The target is a putative bacterial pre-16S rRNA nuclease.

Target sequence: MRILGLDIGLRRTGVAFADSTDDILFSLETIQHKSEEELIEAIQNIVAEKSIEEVVLGLPLLLSGEEGSQAKIVVNIQEKLKNEGISCSVLDERYTTPKAGDMDKDAASACEILALWLQRK

Starting minibinder: SNFAHIQLRFPEASGDPRADAEYLARAVRLIRELEDDPEVQAELDRILRQLIGALREAEATGDPEERRRIYERVLNESLADLERLREEVRRRQQ

Folding the sequences together gives this model.
């Protein structure tokens, strides 16, 4: 199963790829975007090009559990992707523990989202 | 070609050179499959063949200490080869 993990930011989105059949996880090029429409188009292109079967979005809830402005953006993107026929899940980021290591921050964050989602399956 | 931006994430608890080398072989095979530049595909295929060949050599080695050194060597050499290819691809994209 080919899975895409996304850490959506305002101007940049970290991208991770996994193939659960081979137990493989690596980052892809960070998406640079100026609008939500550019981001959605870039995601659709990756999904088609890499035959992605599931998209996982990090959901940046407030510590209270409420949806702040960033979380509302993610939920809106999730709905738009679903309307395009793309299977799309969210991962609650309140309890994530990103590890940068030798990886840049966008790459590390996206990989952690995807790694945690795969562990909970 | 997206190869220049791919960053591998090894399993966090890994410290086993055999497991790491086998993981790298699976990762390189998949990265090659996703790559659309024939020259990069050919270099990834060469690296993959060297990695598989060394894994077979290690499997044929009876001495556990020598086997471990073979796994460590191929892992380090393959990572170095991948980094050199990454640098070359980045130069060509500029």
């Amino acid at each position: 199963m080919r899975i895409l993990g996304l850490d959506i930011g305002l101007r940049r989105t970290g991208v991770a790829f996994a193939d659960s059949t081979d137990d493989i996880l690596f980052s892809l090029e960070t998406i640079q975007h100026k609008s939500e429409e550019e981001l959605i188009e870039a995601i659709q292109n990756i999904v088609a090009e890499k035959s992605i079967e599931e998209v996982v979005l990090g959901l940046p809830l407030l510590l209270s559990g409420e949806e702040g402005s960033q979380a509302k953006i993610v939920v809106n993107i999730q709905e738009k992707l679903k309307n395009e026929g793309i299977s799309c899940s969210v991962l609650d980021e309140r309890y994530t523990t990103p590890k940068a290591g030798d990886m840049d921050k966008d790459a590390a964050s996206a990989c952690e989202i995807l790694a945690l989602w795969l562990q909970r399956k | 070609s997206n190869f220049a931006h791919i960053q591998l994430r090894f399993p966090e608890a890994s410290g086993d050179p055999r497991a790491d080398a086998e993981y790298l072989a699976r990762a390189v095979r998949l990265i090659r499959e996703l790559e659309d530049d024939p020259e990069v595909q050919a270099e990834l295929d060469r690296i993959l063949r060297q990695l598989i060949g060394a894994l077979r050599e290690a499997e044929a080695t009876g001495d556990p200490e020598e086997r471990r050194r073979i796994y460590e060597r191929v892992l380090n050499e393959s990572l170095a080869d991948l980094e050199r290819l990454r640098e070359e691809v980045r130069r060509r994209q500029q």

Every structure and outcome below reflects a computed view of the interface rather than a laboratory measurement.

## Candidate 1

R9M and A27P edit the starting design, our first lead. Binder loop residue Arg9 pairs backbones with target Leu25 and forms a salt bridge to target Glu112; Ala27, in the binder's first helix, touches target Ile24. As modeled, the pair appears to impair binding severely. The variant cannot be placed reliably. Losing the salt bridge or disrupting the helix with proline could be responsible.

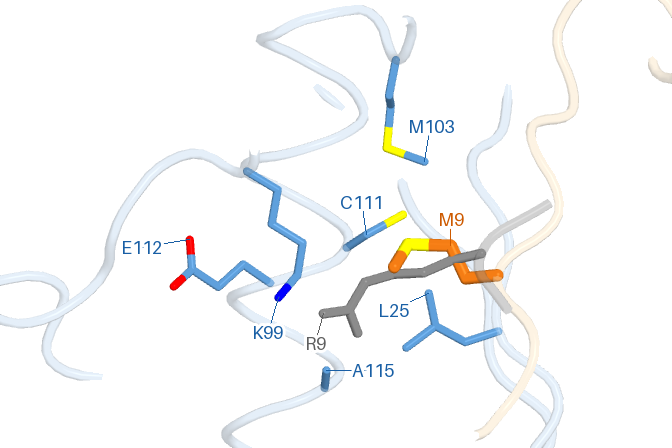
R9M near target Leu25 and Glu112, with the old side chain gray, the new one orange and target residues blue. These views use one predicted model apiece and draw its polar contacts as dashes; some don't hold up in repeat predictions, and the text doesn't count them.

## Candidate 2

L8R and E12D alter the same loop, where Leu8 touches target Phe26 and Glu12 forms a salt bridge with target Lys99. The predicted binding verdict is unfavorable. No dependable complex emerges, but arginine may suit the nonpolar contact poorly, or the shorter aspartate may miss the lysine.

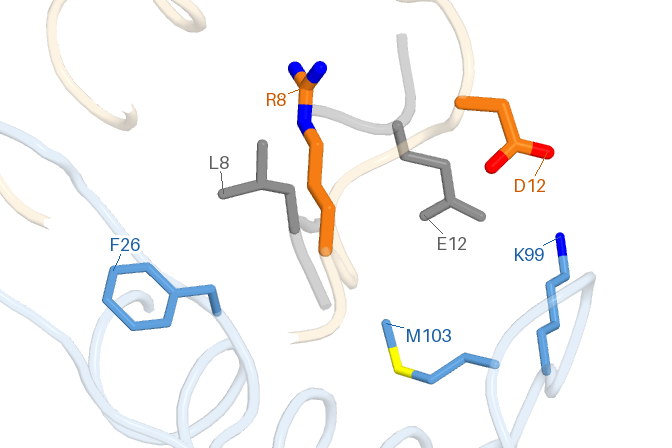
L8R and E12D with target Phe26, Lys99 and Met103.

## Candidate 3

I52L changes a second-helix residue with no lasting target contact. This variant should bind about as well as the current lead, which stays. Leucine makes no lasting contact either, and the loss of a hydrogen bond from binder Gln7 to target Asp104 seems tolerable.

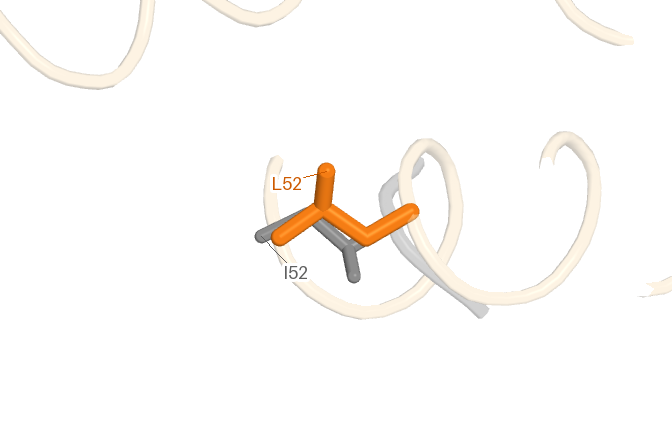
I52L, with no target residue nearby.

## Candidate 4

Y23D and L34A shrink two first-helix side chains. Binder Tyr23 touches target Ile24 and hydrogen-bonds to the backbone of target Leu25; binder Leu34 meets target Phe17 and Phe26. The variant is predicted to bind far less tightly than the current lead. Its placement is uncertain; both edits remove nonpolar surface that may support the interface.

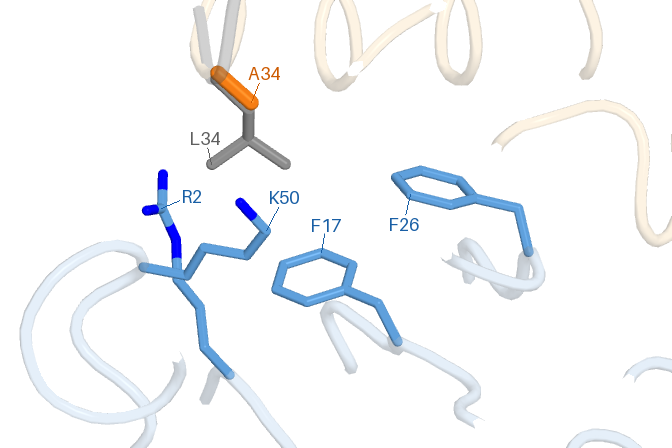
L34A, overlaid on the earlier design's pose, with target Phe17 and Phe26.

## Candidate 5

F10M, A21V, I31L and L51I span the binder's loop and first two helices. Of the original residues, only Ile31 steadily touches the target, at Phe26. In prediction, the variant looks like a worse binder than the current lead. With no reliable arrangement to inspect, contacts cannot identify the cause.

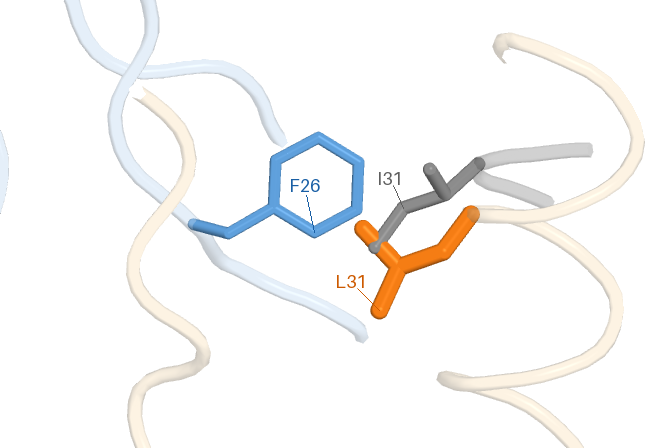
I31L beside target Phe26.

## Candidate 6

L34I alone changes the leucine lying against target Phe17 and Phe26. The modeled edit appears to leave binding essentially unaffected and is not kept. Isoleucine retains both contacts and reaches target Lys50, suggesting that a similarly sized nonpolar group serves equally well.

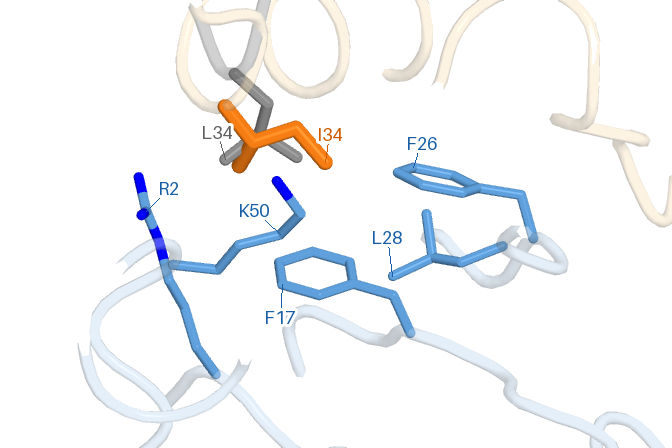
L34I with target Phe17, Phe26 and Lys50.

## Candidate 7

R9Y and A27G replace the arginine contacting target Leu25 and Glu112 and the alanine against target Ile24. Here the predicted verdict is favorable, and the variant becomes the current lead. Binder Tyr9 keeps the backbone pairing, hydrogen-bonds to target Glu112 and rests against target Leu25, Met103 and Cys111. Binder Gly27 only grazes target Ile24. The ring's broader packing plausibly helps, although neither edit is tested alone.

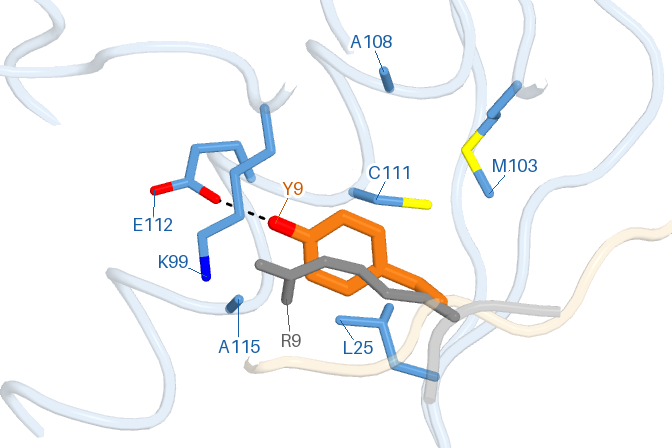
R9Y among target Leu25, Met103, Cys111 and Glu112.

## Candidate 8

L30F enlarges a first-helix residue touching target Asp19, Ile24 and Phe26. The variant should bind about as well as the current lead, so leucine stays. The ring adds contacts with target Phe17 and Asp22, but binder Tyr9 loses its hydrogen bond to target Glu112. Gains and losses may cancel.

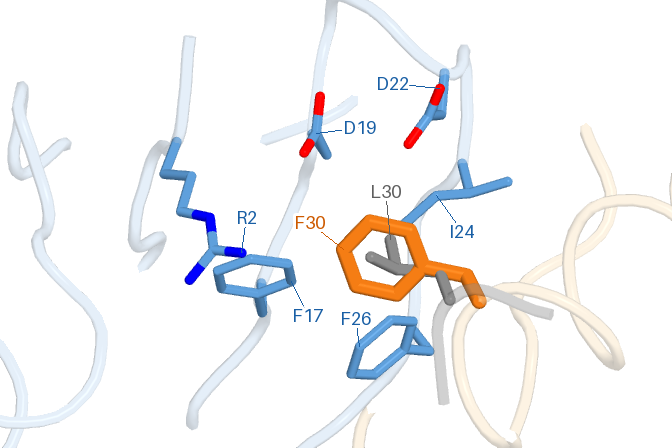
L30F with target Phe17, Asp19, Asp22 and Phe26.

## Candidate 9

Y9K and E12L replace the tyrosine nestled against target Leu25, Met103 and Cys111 and a glutamate that now lacks a steady target partner. Predicted binding is much weaker than the current lead's. Binder Lys9 keeps the backbone pairing but loses target Met103 and Glu112. Positive charge apparently cannot substitute for the ring and hydroxyl, though E12L may contribute.

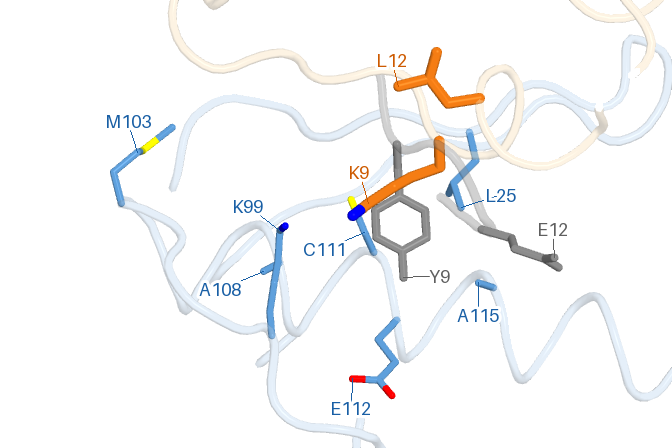
Y9K and E12L with target Leu25, Lys99, Cys111 and Glu112.

## Candidate 10

G27E adds a side chain where the first helix just brushes target Ile24. The modeled variant looks like a far worse binder than the current lead. Glutamate presses against that isoleucine, while binder Tyr9 loses its backbone pairing and binder Leu8 leaves target Phe26. A long, charged group probably fits poorly here and displaces the loop.

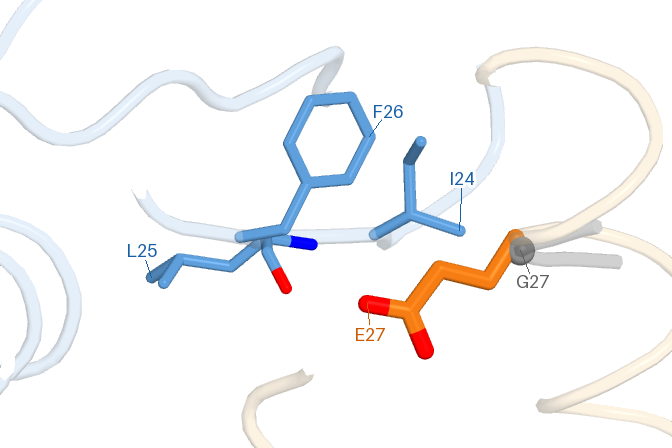
G27E beside target Ile24, Leu25 and Phe26.

## Candidate 11

L30K replaces the leucine touching target Asp19, Ile24 and Phe26. As modeled, it appears to enhance binding and is carried forward. Binder Lys30 forms salt bridges with target Asp19 and Asp22 while still touching target Ile24. Since phenylalanine brings no predicted gain here, charge complementarity probably matters more than bulk.

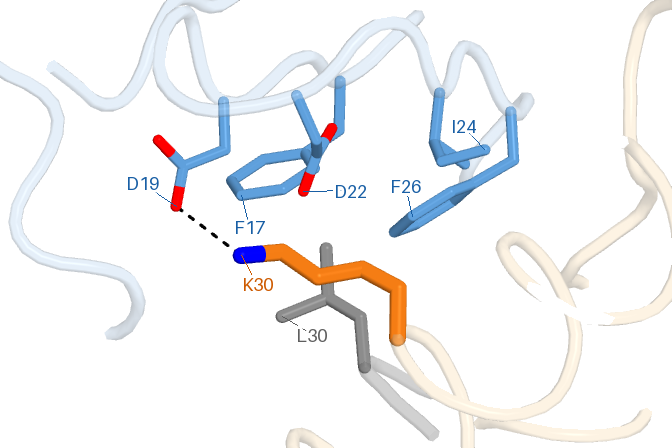
L30K with target Asp19, Asp22 and Ile24.

## Candidate 12

E83D shortens a third-helix residue with no steady target partner. The computed binding verdict is neutral, and the current lead stands. Aspartate preserves the charge and likewise finds no partner, which probably explains the result.

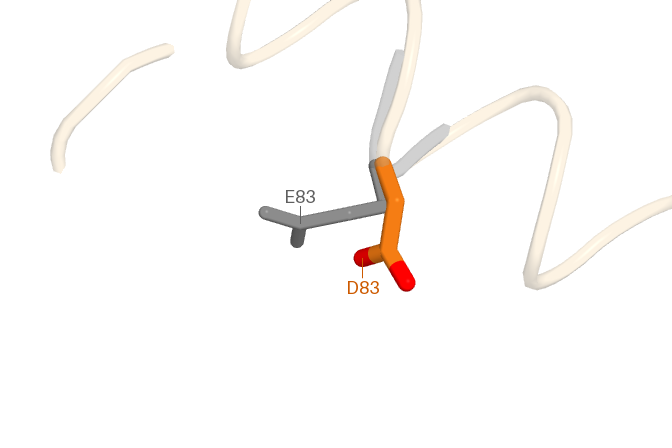
E83D, with no target residue close enough to show.

## Candidate 13

I6H, Y23W, I31F and L34Q come together. Binder loop residue Ile6 touches target Phe26 and Leu28, and binder Tyr23 engages target Asp23, Ile24 and Leu25. Binder Ile31 and Leu34 also meet target Phe26. This variant should bind far less tightly than the current lead. Tryptophan hydrogen-bonds to the target backbone at Asp23 instead of Leu25, glutamine scarcely reaches target Phe26, and binder Lys30 loses its salt bridge to target Asp19. Any of these changes could matter.

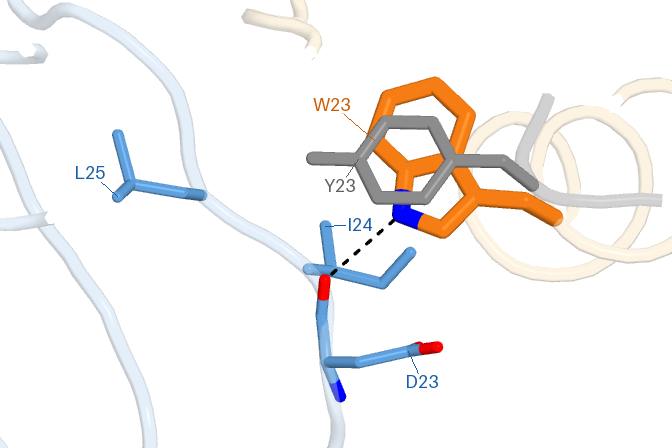
Y23W with target Asp23, Ile24 and Leu25.

## Candidate 14

D16N removes the charge from a binder loop residue without persistent target contacts. The variant is expected to bind about as tightly as the current lead and is set aside. Asparagine also stays unengaged, so this charge seems unimportant to the interface.

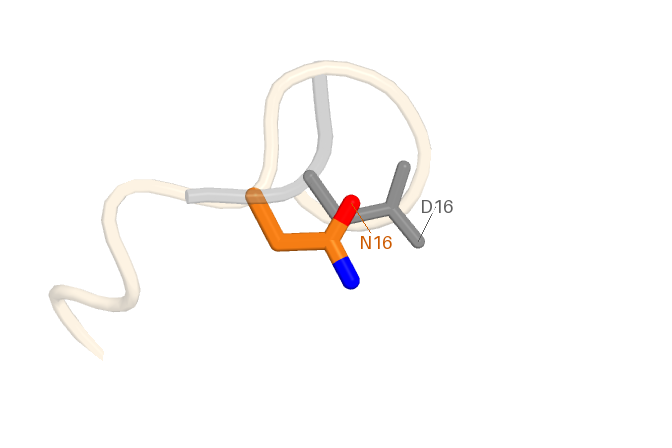
D16N, with no target residue in range.

## Candidate 15

I31M and E83D change the isoleucine against target Phe26 and the noncontacting third-helix glutamate. In prediction, the variant looks neither better nor worse than the current lead, which remains. Methionine keeps the contact. Binder Leu8 and Lys30 join it at target Phe26 as binder Leu34 withdraws, suggesting a roughly even exchange.

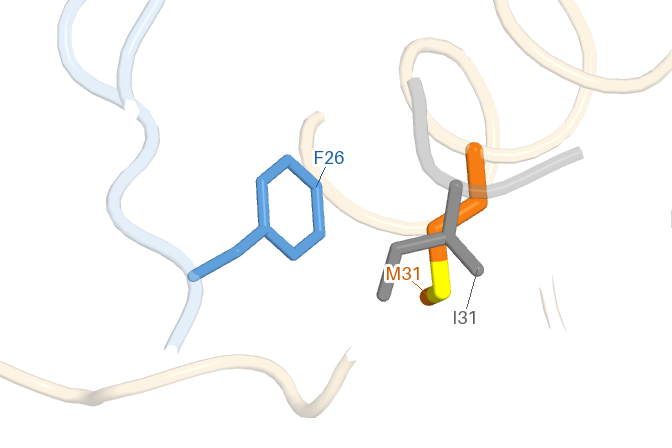
I31M next to target Phe26.

## Candidate 16

I31M, at the contact with target Phe26, now accompanies I52L, L55I and L75I, second- and third-helix edits at sites without steady target contacts. The modeled combination appears to impair binding. Methionine holds its contact, but binder Tyr9 and Tyr23 lose hydrogen bonds to the target backbone at Lys99 and Leu25, respectively. Altered packing between the binder's helices may shift its binding face.

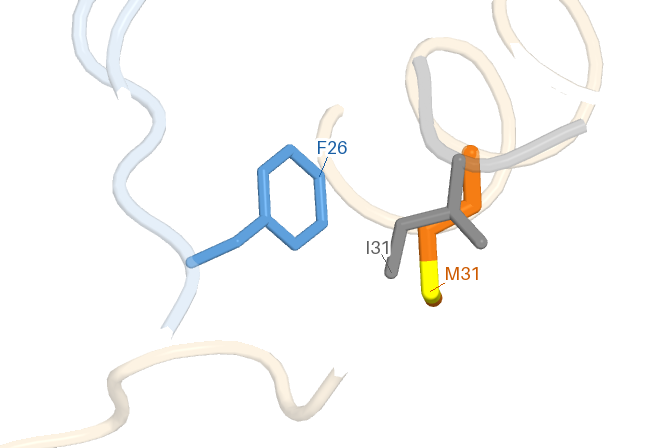
I31M and target Phe26.

## Candidate 17

E12A, I31M, L51V and E83D are combined. Binder Glu12 only brushes target Lys99, binder Ile31 touches target Phe26, and the other two lack steady target contacts. The predicted verdict is favorable, and all four enter the current lead. Binder Ala12 skims target Glu112, while binder Leu8, Lys30 and Met31 meet target Phe26. Candidate 15 has similar packing, which points toward E12A or L51V, alone or in combination, but the contacts do not explain the gain.

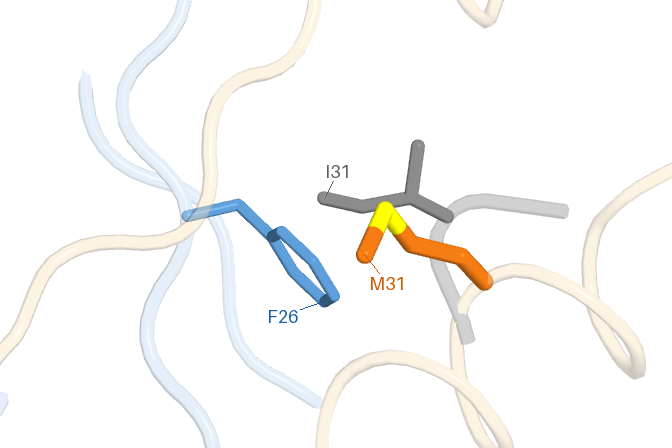
I31M shown with target Phe26.

## Candidate 18

E39A and V89A trim second- and third-helix residues lacking steady target contacts. The variant should bind about as well as the current lead and is not adopted. Neither alanine engages the target, and a new hydrogen bond from the backbone of binder Ala12 to target Glu112 seems to add little.

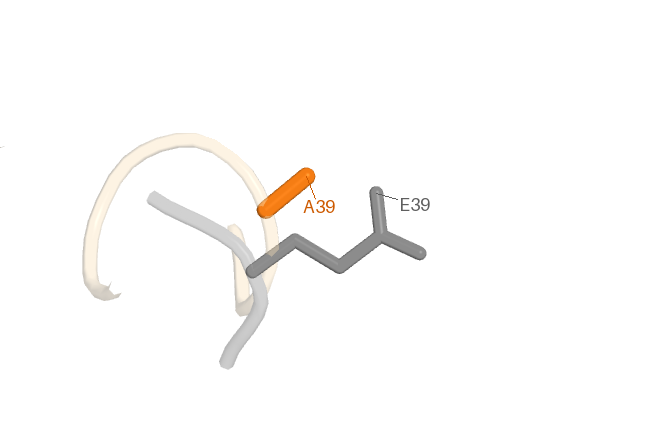
E39A, with no target residue nearby.

## Candidate 19

R26E and M31I alter the first helix. Binder Arg26 forms a salt bridge with target Asp23 and touches target Ile24, while binder Met31 meets target Phe26. The variant is predicted to bind far less tightly than the current lead. Both nonpolar contacts survive, but the salt bridge disappears. Since isoleucine serves at position 31 in earlier leads, placing glutamate beside an acidic target loop is the likelier cause.

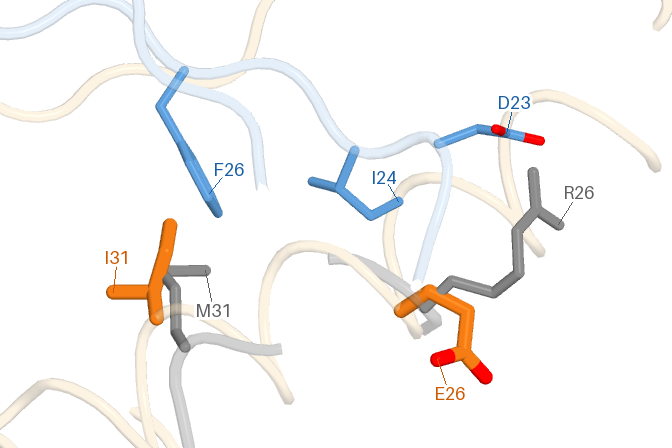
R26E and M31I with target Asp23, Ile24 and Phe26.

## The final design

Candidate 17 is the best overall, with predicted binding far better than the starting design's. It carries R9Y, E12A, A27G, L30K, I31M, L51V and E83D.

Final sequence: SNFAHIQLYFPAASGDPRADAEYLARGVRKMRELEDDPEVQAELDRILRQVIGALREAEATGDPEERRRIYERVLNESLADLDRLREEVRRRQQ

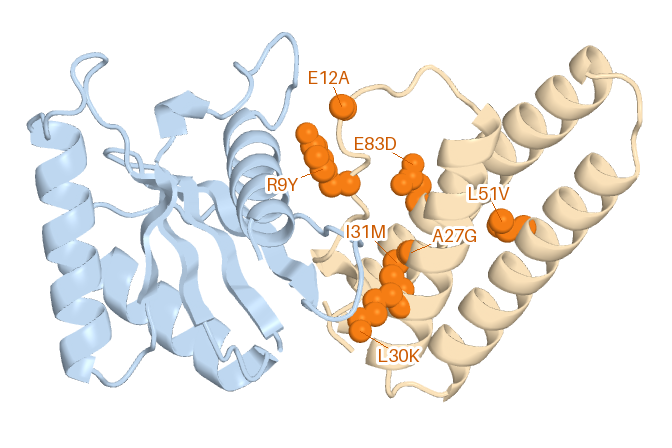
The final complex, with the target pale blue, the binder pale orange and side chains that differ from the start as orange spheres.

The predictions favor a binder loop whose positions 7 and 9 pair backbones with target Ser27 and Leu25. Tyrosine appears to suit position 9, offering a ring to target Leu25, Ala108 and Cys111 and a hydrogen bond to target Glu112. Nonpolar side chains at binder positions 6, 8 and 31 cover target Phe26.

Along the binder's first helix, the predictions favor tyrosine at 23, a very small residue at 27, and positive charges at 26 and 30 facing target Asp23, Asp19 and Asp22. They disfavor glutamate at 27. Combined edits also suggest avoiding acidic residues at 23 and 26, proline at 27, lysine or methionine at 9, small or polar replacements at 34, and several simultaneous swaps of leucine and isoleucine in the supporting helices.